# Side-chain replacements in a nanobody against ribosome-binding factor A

The target is ribosome-binding factor A from *Nitrosococcus oceani*.

Target sequence: MSQEFSRARRVGELLQRELARLFQEELKDPRVKLVTVSHVRVSPDLRQAKAYVTFLGKEEDTQEQLAVLNKAAGFLQHGLSQRVELRVIPRLQFVYDDSIERGRRLSALIDKAVQKETDGESDNSTE

Starting nanobody, numbered sequentially along the chain: QVQLVESGGGLVQAGGSLRLSCAASGSTFSSLFMGWYRQAPGKERELVAAIGPRLGLTYYADSVKGRFTISRDNAKNTVYLQMNSLKPEDTAVYYCAAGGFPLDYSYWGQGTQVTVSS

Predicted complex (target, then binder):
Amino acid sequence: MSQEFSRARRVGELLQRELARLFQEELKDPRVKLVTVSHVRVSPDLRQAKAYVTFLGKEEDTQEQLAVLNKAAGFLQHGLSQRVELRVIPRLQFVYDDSIERGRRLSALIDKAVQKETDGESDNSTE
Amino acid sequence: QVQLVESGGGLVQAGGSLRLSCAASGSTFSSLFMGWYRQAPGKERELVAAIGPRLGLTYYADSVKGRFTISRDNAKNTVYLQMNSLKPEDTAVYYCAAGGFPLDYSYWGQGTQVTVSS
Repeated sequence: MSQEFSRARRVGELLQRELARLFQEELKDPRVKLVTVSHVRVSPDLRQAKAYVTFLGKEEDTQEQLAVLNKAAGFLQHGLSQRVELRVIPRLQFVYDDSIERGRRLSALIDKAVQKETDGESDNSTE
Repeated sequence: QVQLVESGGGLVQAGGSLRLSCAASGSTFSSLFMGWYRQAPGKERELVAAIGPRLGLTYYADSVKGRFTISRDNAKNTVYLQMNSLKPEDTAVYYCAAGGFPLDYSYWGQGTQVTVSS
């Protein structure tokens, strides 16, 4: 717990800043101006990076915008490698920062006592 | 709004070189991400190389690294693909592409054939 977790945090902060710079400097498309990098979480082994993003304004198709970002991940990861002094750049994945939606979902769960939806993912455990 | 015209394709022997050009018409070239894709018969179209509009950032498929070089000349609204050490596996129709976001392109050229003979 240990030097790797501390280094992973520092790398995450570096990547957040450099991704924000890349978005601002290289990506002048109006669609990109609506993207904010909230936080970058790097795995302890420094091989994976999740970049949490929000989309400025009320866009109807967050999933589609996220898919566009992830399509560009290889390009952006390589761009970072040309700008930062890291021997290996973690594999970059963009994920939506849904902290507002999670807070709303938790509030609704608390308001309604036991509300369990019927679902189909756990019904066939018997042999 | 943006039109792309590729040129420079042709027949070349293995080990040879070709330079593809993609001339863009439109007022926004300097803000466009540009790329080259290729498609061989019976295969899906694949990325070859990409270049950003402002910072000189480039990106290459592993299969062409060290052999191909993408560049752009904003004064001429043109993107180039220098292809060296060509192999028969490089035989394909090469397409120029452009868009406002990397690797997600809205504008496409009609393609230029590159054939590498052994």

Every structure and outcome here is a prediction, with no measurement behind it.

## Gly52Leu/Leu55Ile/Tyr59Val

What does Gly52Leu/Leu55Ile/Tyr59Val do to affinity for the target?

It lowers predicted affinity sharply, so the starting nanobody remains the working design. In the binder's CDR2, Gly52 grazes target Glu26 and Phe75. Binder Leu55 lies against target Glu25 and Glu26, with a backbone hydrogen bond to the latter, while binder Tyr59 covers target Gly74, Phe75 and His78. The variant cannot be placed reliably. Crowding at 52 or the lost ring at 59 could be responsible, but the replacements cannot be separated.

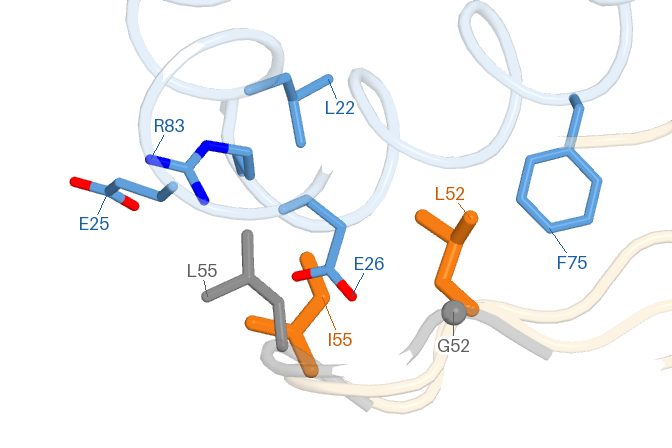
Leu55Ile and Gly52Leu near target Glu25, Glu26 and Phe75, with old side chains gray, new ones orange and target residues blue. Dashes in these pictures mark polar contacts in a single prediction; the text counts only contacts that most of the models share.

## Pro53Tyr/Arg54Tyr

Would you expect Pro53Tyr/Arg54Tyr to help the binder engage the target?

No, it is predicted to hinder engagement severely and is dropped. In CDR2, Pro53 rests on target Glu26, and Arg54 makes backbone-mediated hydrogen bonds with that glutamate while touching target Lys28. No dependable complex emerges for the variant. Two bulky rings may distort the turn, and removing arginine takes a positive charge away from an acidic patch.

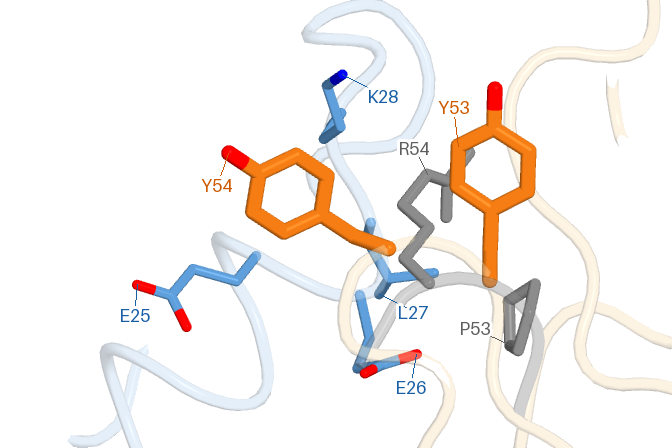
Pro53Tyr and Arg54Tyr beside target Glu25, Glu26, Leu27 and Lys28.

## Phe101Tyr

Which binds more strongly, Phe101Tyr or the working design?

Neither: they look equivalent in the prediction, and phenylalanine stays. This CDR3 ring sits in a hydrophobic patch of target Leu27, Val32, Val68, Leu69 and Ala72. Tyrosine keeps Leu27, Val32 and Val68 but loses the others, and its hydroxyl finds no hydrogen-bond partner on the target.

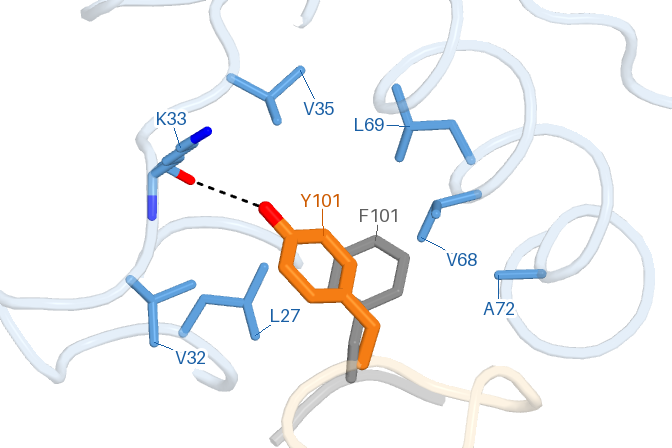
Phe101Tyr among target Leu27, Val32, Val68, Leu69 and Ala72.

## Asp104Tyr

How does Asp104Tyr stack up against the working design?

It falls behind on predicted binding and is set aside. Asp104, in CDR3, touches target Val68 and forms a salt bridge with target Lys71. The variant's placement is uncertain, but a neutral tyrosine cannot supply that charge pairing, which is the likely cost.

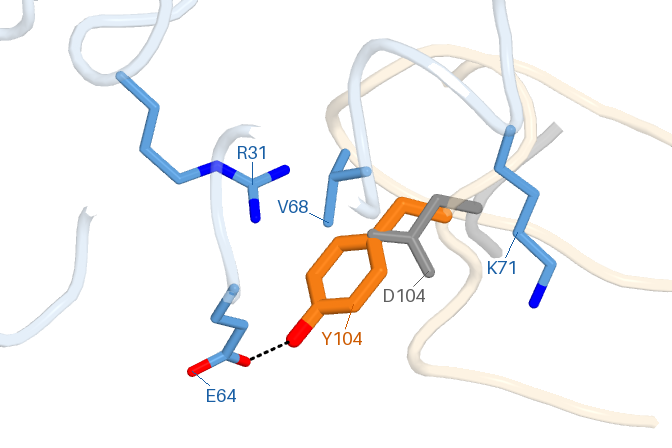
Asp104Tyr with target Arg31, Glu64, Val68 and Lys71.

## Phe101Trp

Is Phe101Trp favourable or unfavourable for binding?

It looks neutral in the prediction and is not adopted. Tryptophan keeps all of phenylalanine's hydrophobic partners and adds a hydrogen bond to the backbone of target Val68. The patch seems to accept several aromatic rings, without rewarding the larger one or its extra bond.

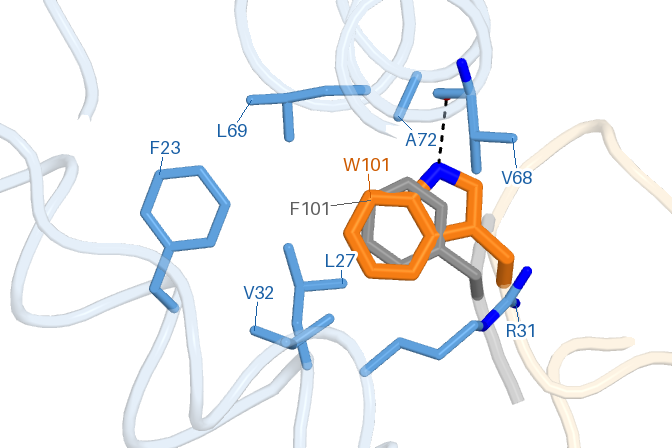
Phe101Trp among target Leu27, Val32, Val68, Leu69 and Ala72.

## Gly52His

What does Gly52His do to the strength of the complex?

It greatly weakens the modelled complex, so glycine stays. Binder Gly52 only brushes target Glu26 and Phe75, and with histidine there the nanobody has no convincing placement. Since this replacement comes alone, it suggests that the light contact marks a narrow gap with no room for a ring.

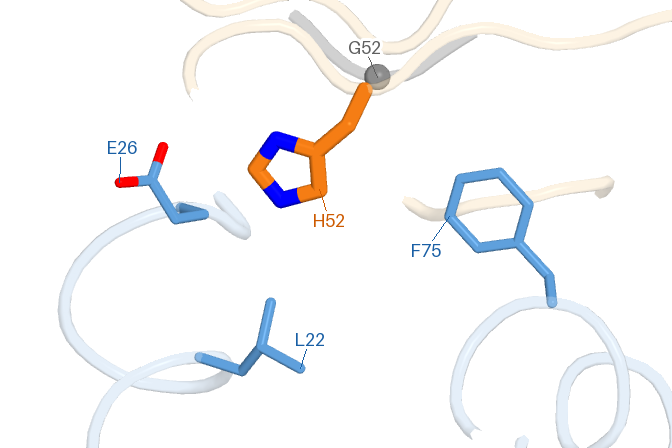
Gly52His beside target Leu22, Glu26 and Phe75.

## Gly52Ile/Tyr59Leu

What happens to affinity with Gly52Ile/Tyr59Leu?

Predicted affinity drops steeply, and the variant is discarded. Isoleucine puts a branched side chain where binder Gly52 approaches target Glu26 and Phe75, and leucine removes the ring lying across target Gly74, Phe75 and His78. The new contacts cannot be established. Crowding at 52 would fit the histidine result, while the effect at 59 stays unresolved.

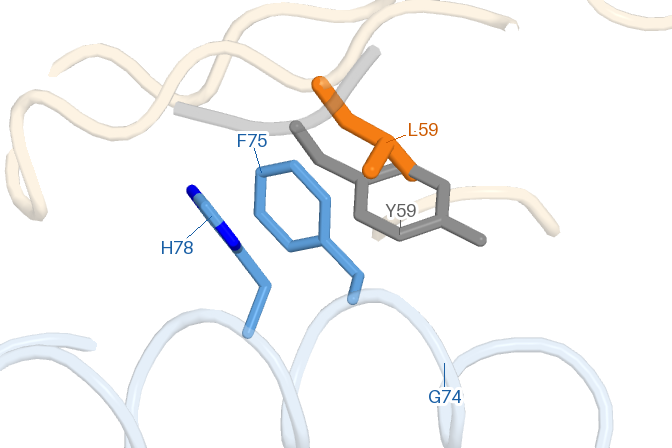
Tyr59Leu beside target Gly74, Phe75 and His78.

## Gly52Ser/Leu103Gly

Should Gly52Ser/Leu103Gly help engagement?

No, it is expected to hinder it, and the pair is not kept. Binder Ser52 fits against target Glu26 and Phe75 and hydrogen-bonds to the glutamate, while binder Thr58 gains a backbone hydrogen bond to target Gln82. In CDR3, however, Leu103's contact with target Phe75 disappears, and glycine merely skims target Lys71 and Ala72. The lost hydrophobic cover, perhaps with a looser loop, probably outweighs the new bonds.

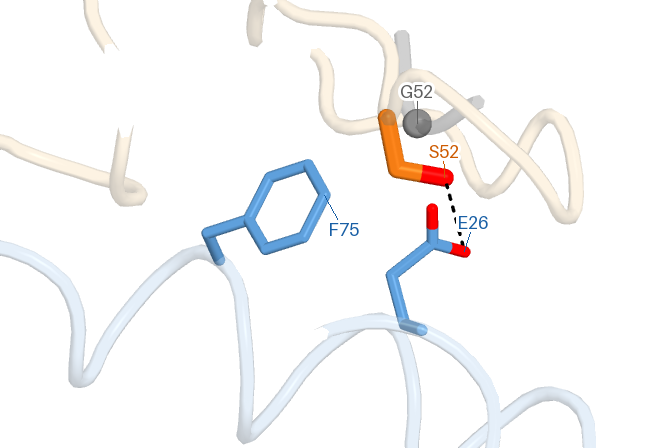
Gly52Ser with target Glu26 and Phe75.

## Ser31Ile/Gly100Pro

Between Ser31Ile/Gly100Pro and the working design, which binds more strongly?

The variant is predicted to be stronger and becomes the working design. Ser31 in CDR1 has no steady partner, whereas isoleucine reaches target loop residues Lys28 and Asp29. In CDR3, Gly100 hardly meets target Asp29, whereas proline settles against both Asp29 and Val32. Binder Tyr107 also gains a hydrogen bond to target Arg31. Broader coverage of this loop and a stiffer CDR3 may both contribute.

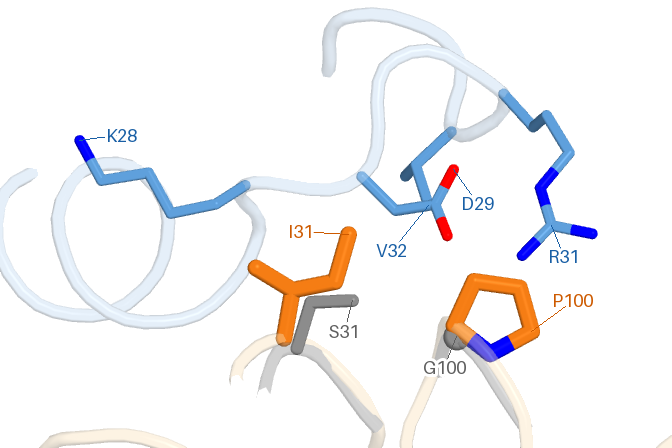
Gly100Pro and Ser31Ile with target Lys28, Asp29, Arg31 and Val32.

## Gly52Ser/Phe101Tyr/Ser106Asp

Where does Gly52Ser/Phe101Tyr/Ser106Asp stand against the working design?

It comes out ahead on computed binding, and all three replacements carry forward. Binder Ser52 again hydrogen-bonds to target Glu26 and touches Phe75, now with the binder's Leu103 intact. Binder Tyr101 keeps target Val32 and Val68, trading Leu27 and Leu69 for a hydrogen bond to Gln65. At CDR3 position 106, a serine without a steady contact gives way to an aspartate that forms a salt bridge with target Arg31.

Elsewhere, binder Arg54 swaps a hydrogen bond to the backbone of target Glu25 for packing against that residue and leaves target Lys28, and binder Leu57 leaves target Gly79. The new polar pairings plausibly explain the gain, though no single replacement can claim it.

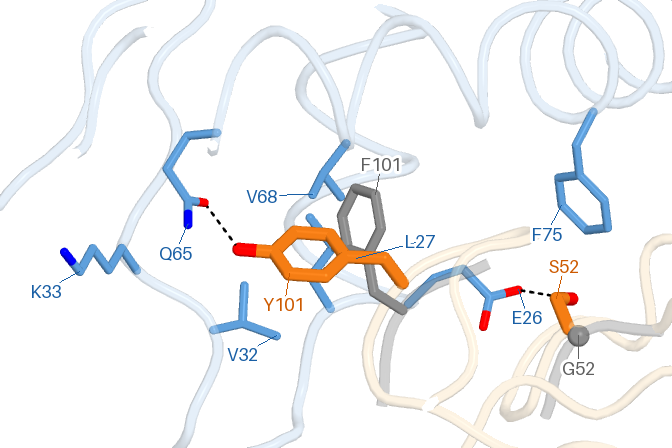
Phe101Tyr and Gly52Ser with target Glu26, Val32, Gln65, Val68 and Phe75.

## Phe33Trp/Met34Ala

Does Phe33Trp/Met34Ala count as favourable or unfavourable?

Neither: predicted binding is about level, and the working design stands. In CDR1, Trp33 keeps phenylalanine's contacts with target Glu26, Leu27 and Phe75 and adds a hydrogen bond to the Glu26 backbone. Binder position 34 has no lasting target contact either way. Binder Leu57 gains target Gln82, but it and binder Ser52 lose target Phe75, and binder Arg54 loses target Glu25. These gains and losses may cancel.

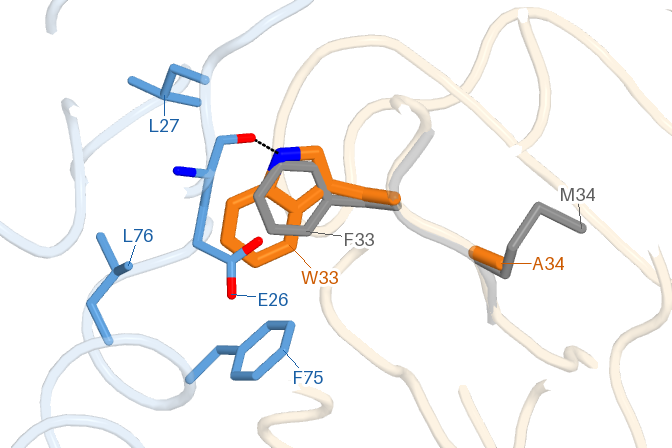
Phe33Trp and Met34Ala with target Glu26, Leu27, Phe75 and Leu76.

## Ile31Asn

How does Ile31Asn affect the strength of the complex?

It strengthens the modelled complex and joins the working design. Binder Ile31 touches target Lys28 and Asp29, while asparagine keeps only Lys28. Binder Tyr101 gains a hydrogen bond to the backbone of target Lys33, binder Tyr107 leans on target Arg31, and binder Arg54 loses target Glu25. A polar amide may suit this charged loop better than isoleucine, although the local contacts alone do not explain the gain.

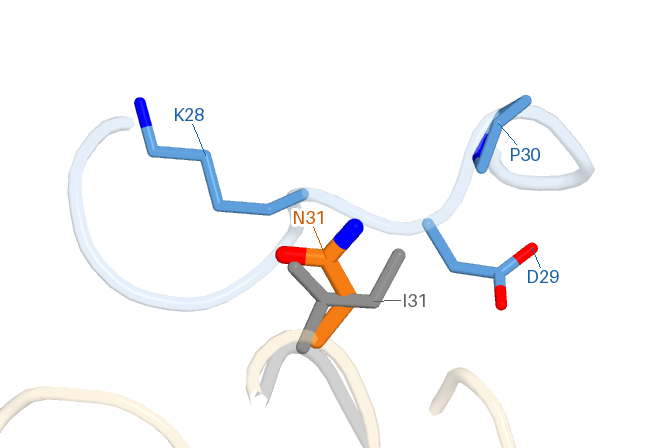
Ile31Asn beside target Lys28, Asp29 and Pro30.

## Ile51Val/Ser52Glu/Leu55Tyr

What does Ile51Val/Ser52Glu/Leu55Tyr do to affinity?

It lowers predicted affinity greatly and is rejected. In CDR2, Ile51 has only a glancing contact with target Phe75, Ser52 bonds to target Glu26, and Leu55 lies along target Glu25 and Glu26. The variant gives no trustworthy arrangement. Glutamate at 52 would bring both bulk and like charge toward target Glu26, a plausible cause, though the other replacements may share the blame.

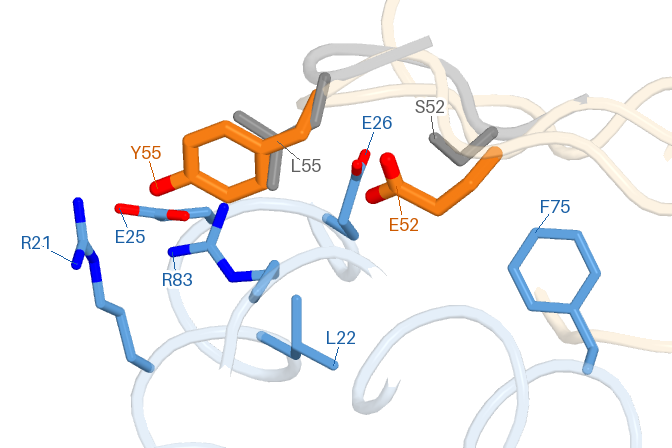
Leu55Tyr and Ser52Glu overlaid on the working design's pose, near target Glu25, Glu26 and Phe75.

## Ile51Leu/Arg54Tyr/Leu55Asn

Would Ile51Leu/Arg54Tyr/Leu55Asn help the binder engage?

No, predicted engagement is far poorer, and nothing carries forward. Binder Ile51 is marginal to the interface, but binder Arg54 and Leu55 both hold target Glu26 through their backbones, while touching target Lys28 and Glu25 respectively. The variant's contacts are unresolved. Backbone bonds depend on loop shape, which these new side chains may disturb.

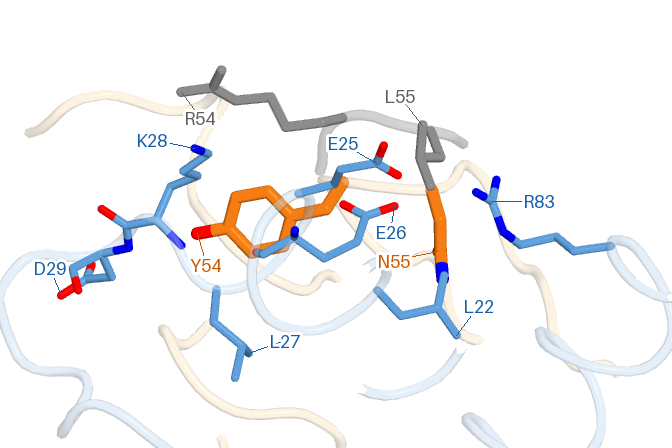
Leu55Asn and Arg54Tyr overlaid on the working design's pose, near target Glu25, Glu26 and Lys28.

## Pro100Phe

Which is the stronger binder, Pro100Phe or the working design?

The working design is predicted to bind more strongly, so proline stays. Binder Pro100 now rests against target Asp29 and Arg31, and phenylalanine keeps only Asp29. Binder Leu57 and Tyr101 pick up target Gly79 and Leu27 respectively, but Tyr101 loses its hydrogen bond to target Gln65, and binder Asp104 loses its salt bridge and packing with target Lys71. Proline may therefore help by holding its CDR3 neighbours in position.

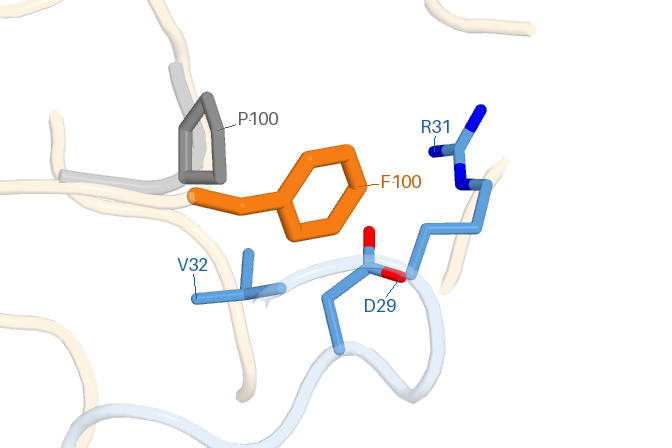
Pro100Phe beside target Asp29, Arg31 and Val32.

## Ser31Asn/Gly52Ser/Gly100Pro/Phe101Tyr/Ser106Asp

Which design comes out best overall?

The nanobody with these five replacements does, and it is predicted to bind far better than the start, with a confidently modelled interface.

Final sequence: QVQLVESGGGLVQAGGSLRLSCAASGSTFSNLFMGWYRQAPGKERELVAAISPRLGLTYYADSVKGRFTISRDNAKNTVYLQMNSLKPEDTAVYYCAAGPYPLDYDYWGQGTQVTVSS

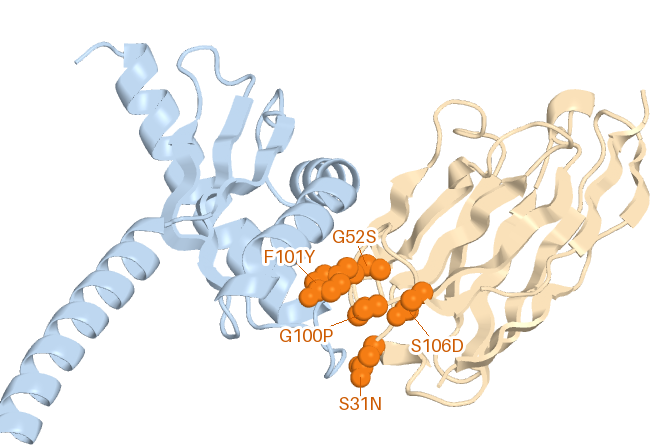
The whole final complex, with the target pale blue, the binder pale orange and side chains that differ from the start as orange spheres.

What does this target want from a binder?

The predictions favour hydrophobic cover for target Phe75, supplied by binder Phe33, Ala50, Leu57, Tyr59, Pro102 and Leu103. Around target Glu26, they favour a small hydrogen-bonding serine at binder position 52 and an intact Pro53–Arg54–Leu55 turn. In CDR3, they favour proline at 100, an aromatic ring at 101 (tyrosine in the best combination), and aspartates at 104 and 106 facing target Lys71 and Arg31. At binder position 31, asparagine is preferred to isoleucine.

They disfavour bulk at binder position 52, phenylalanine at 100 and tyrosine in place of the charge at 104, along with combinations that rebuild the CDR2 turn or strip away Tyr59 or Leu103.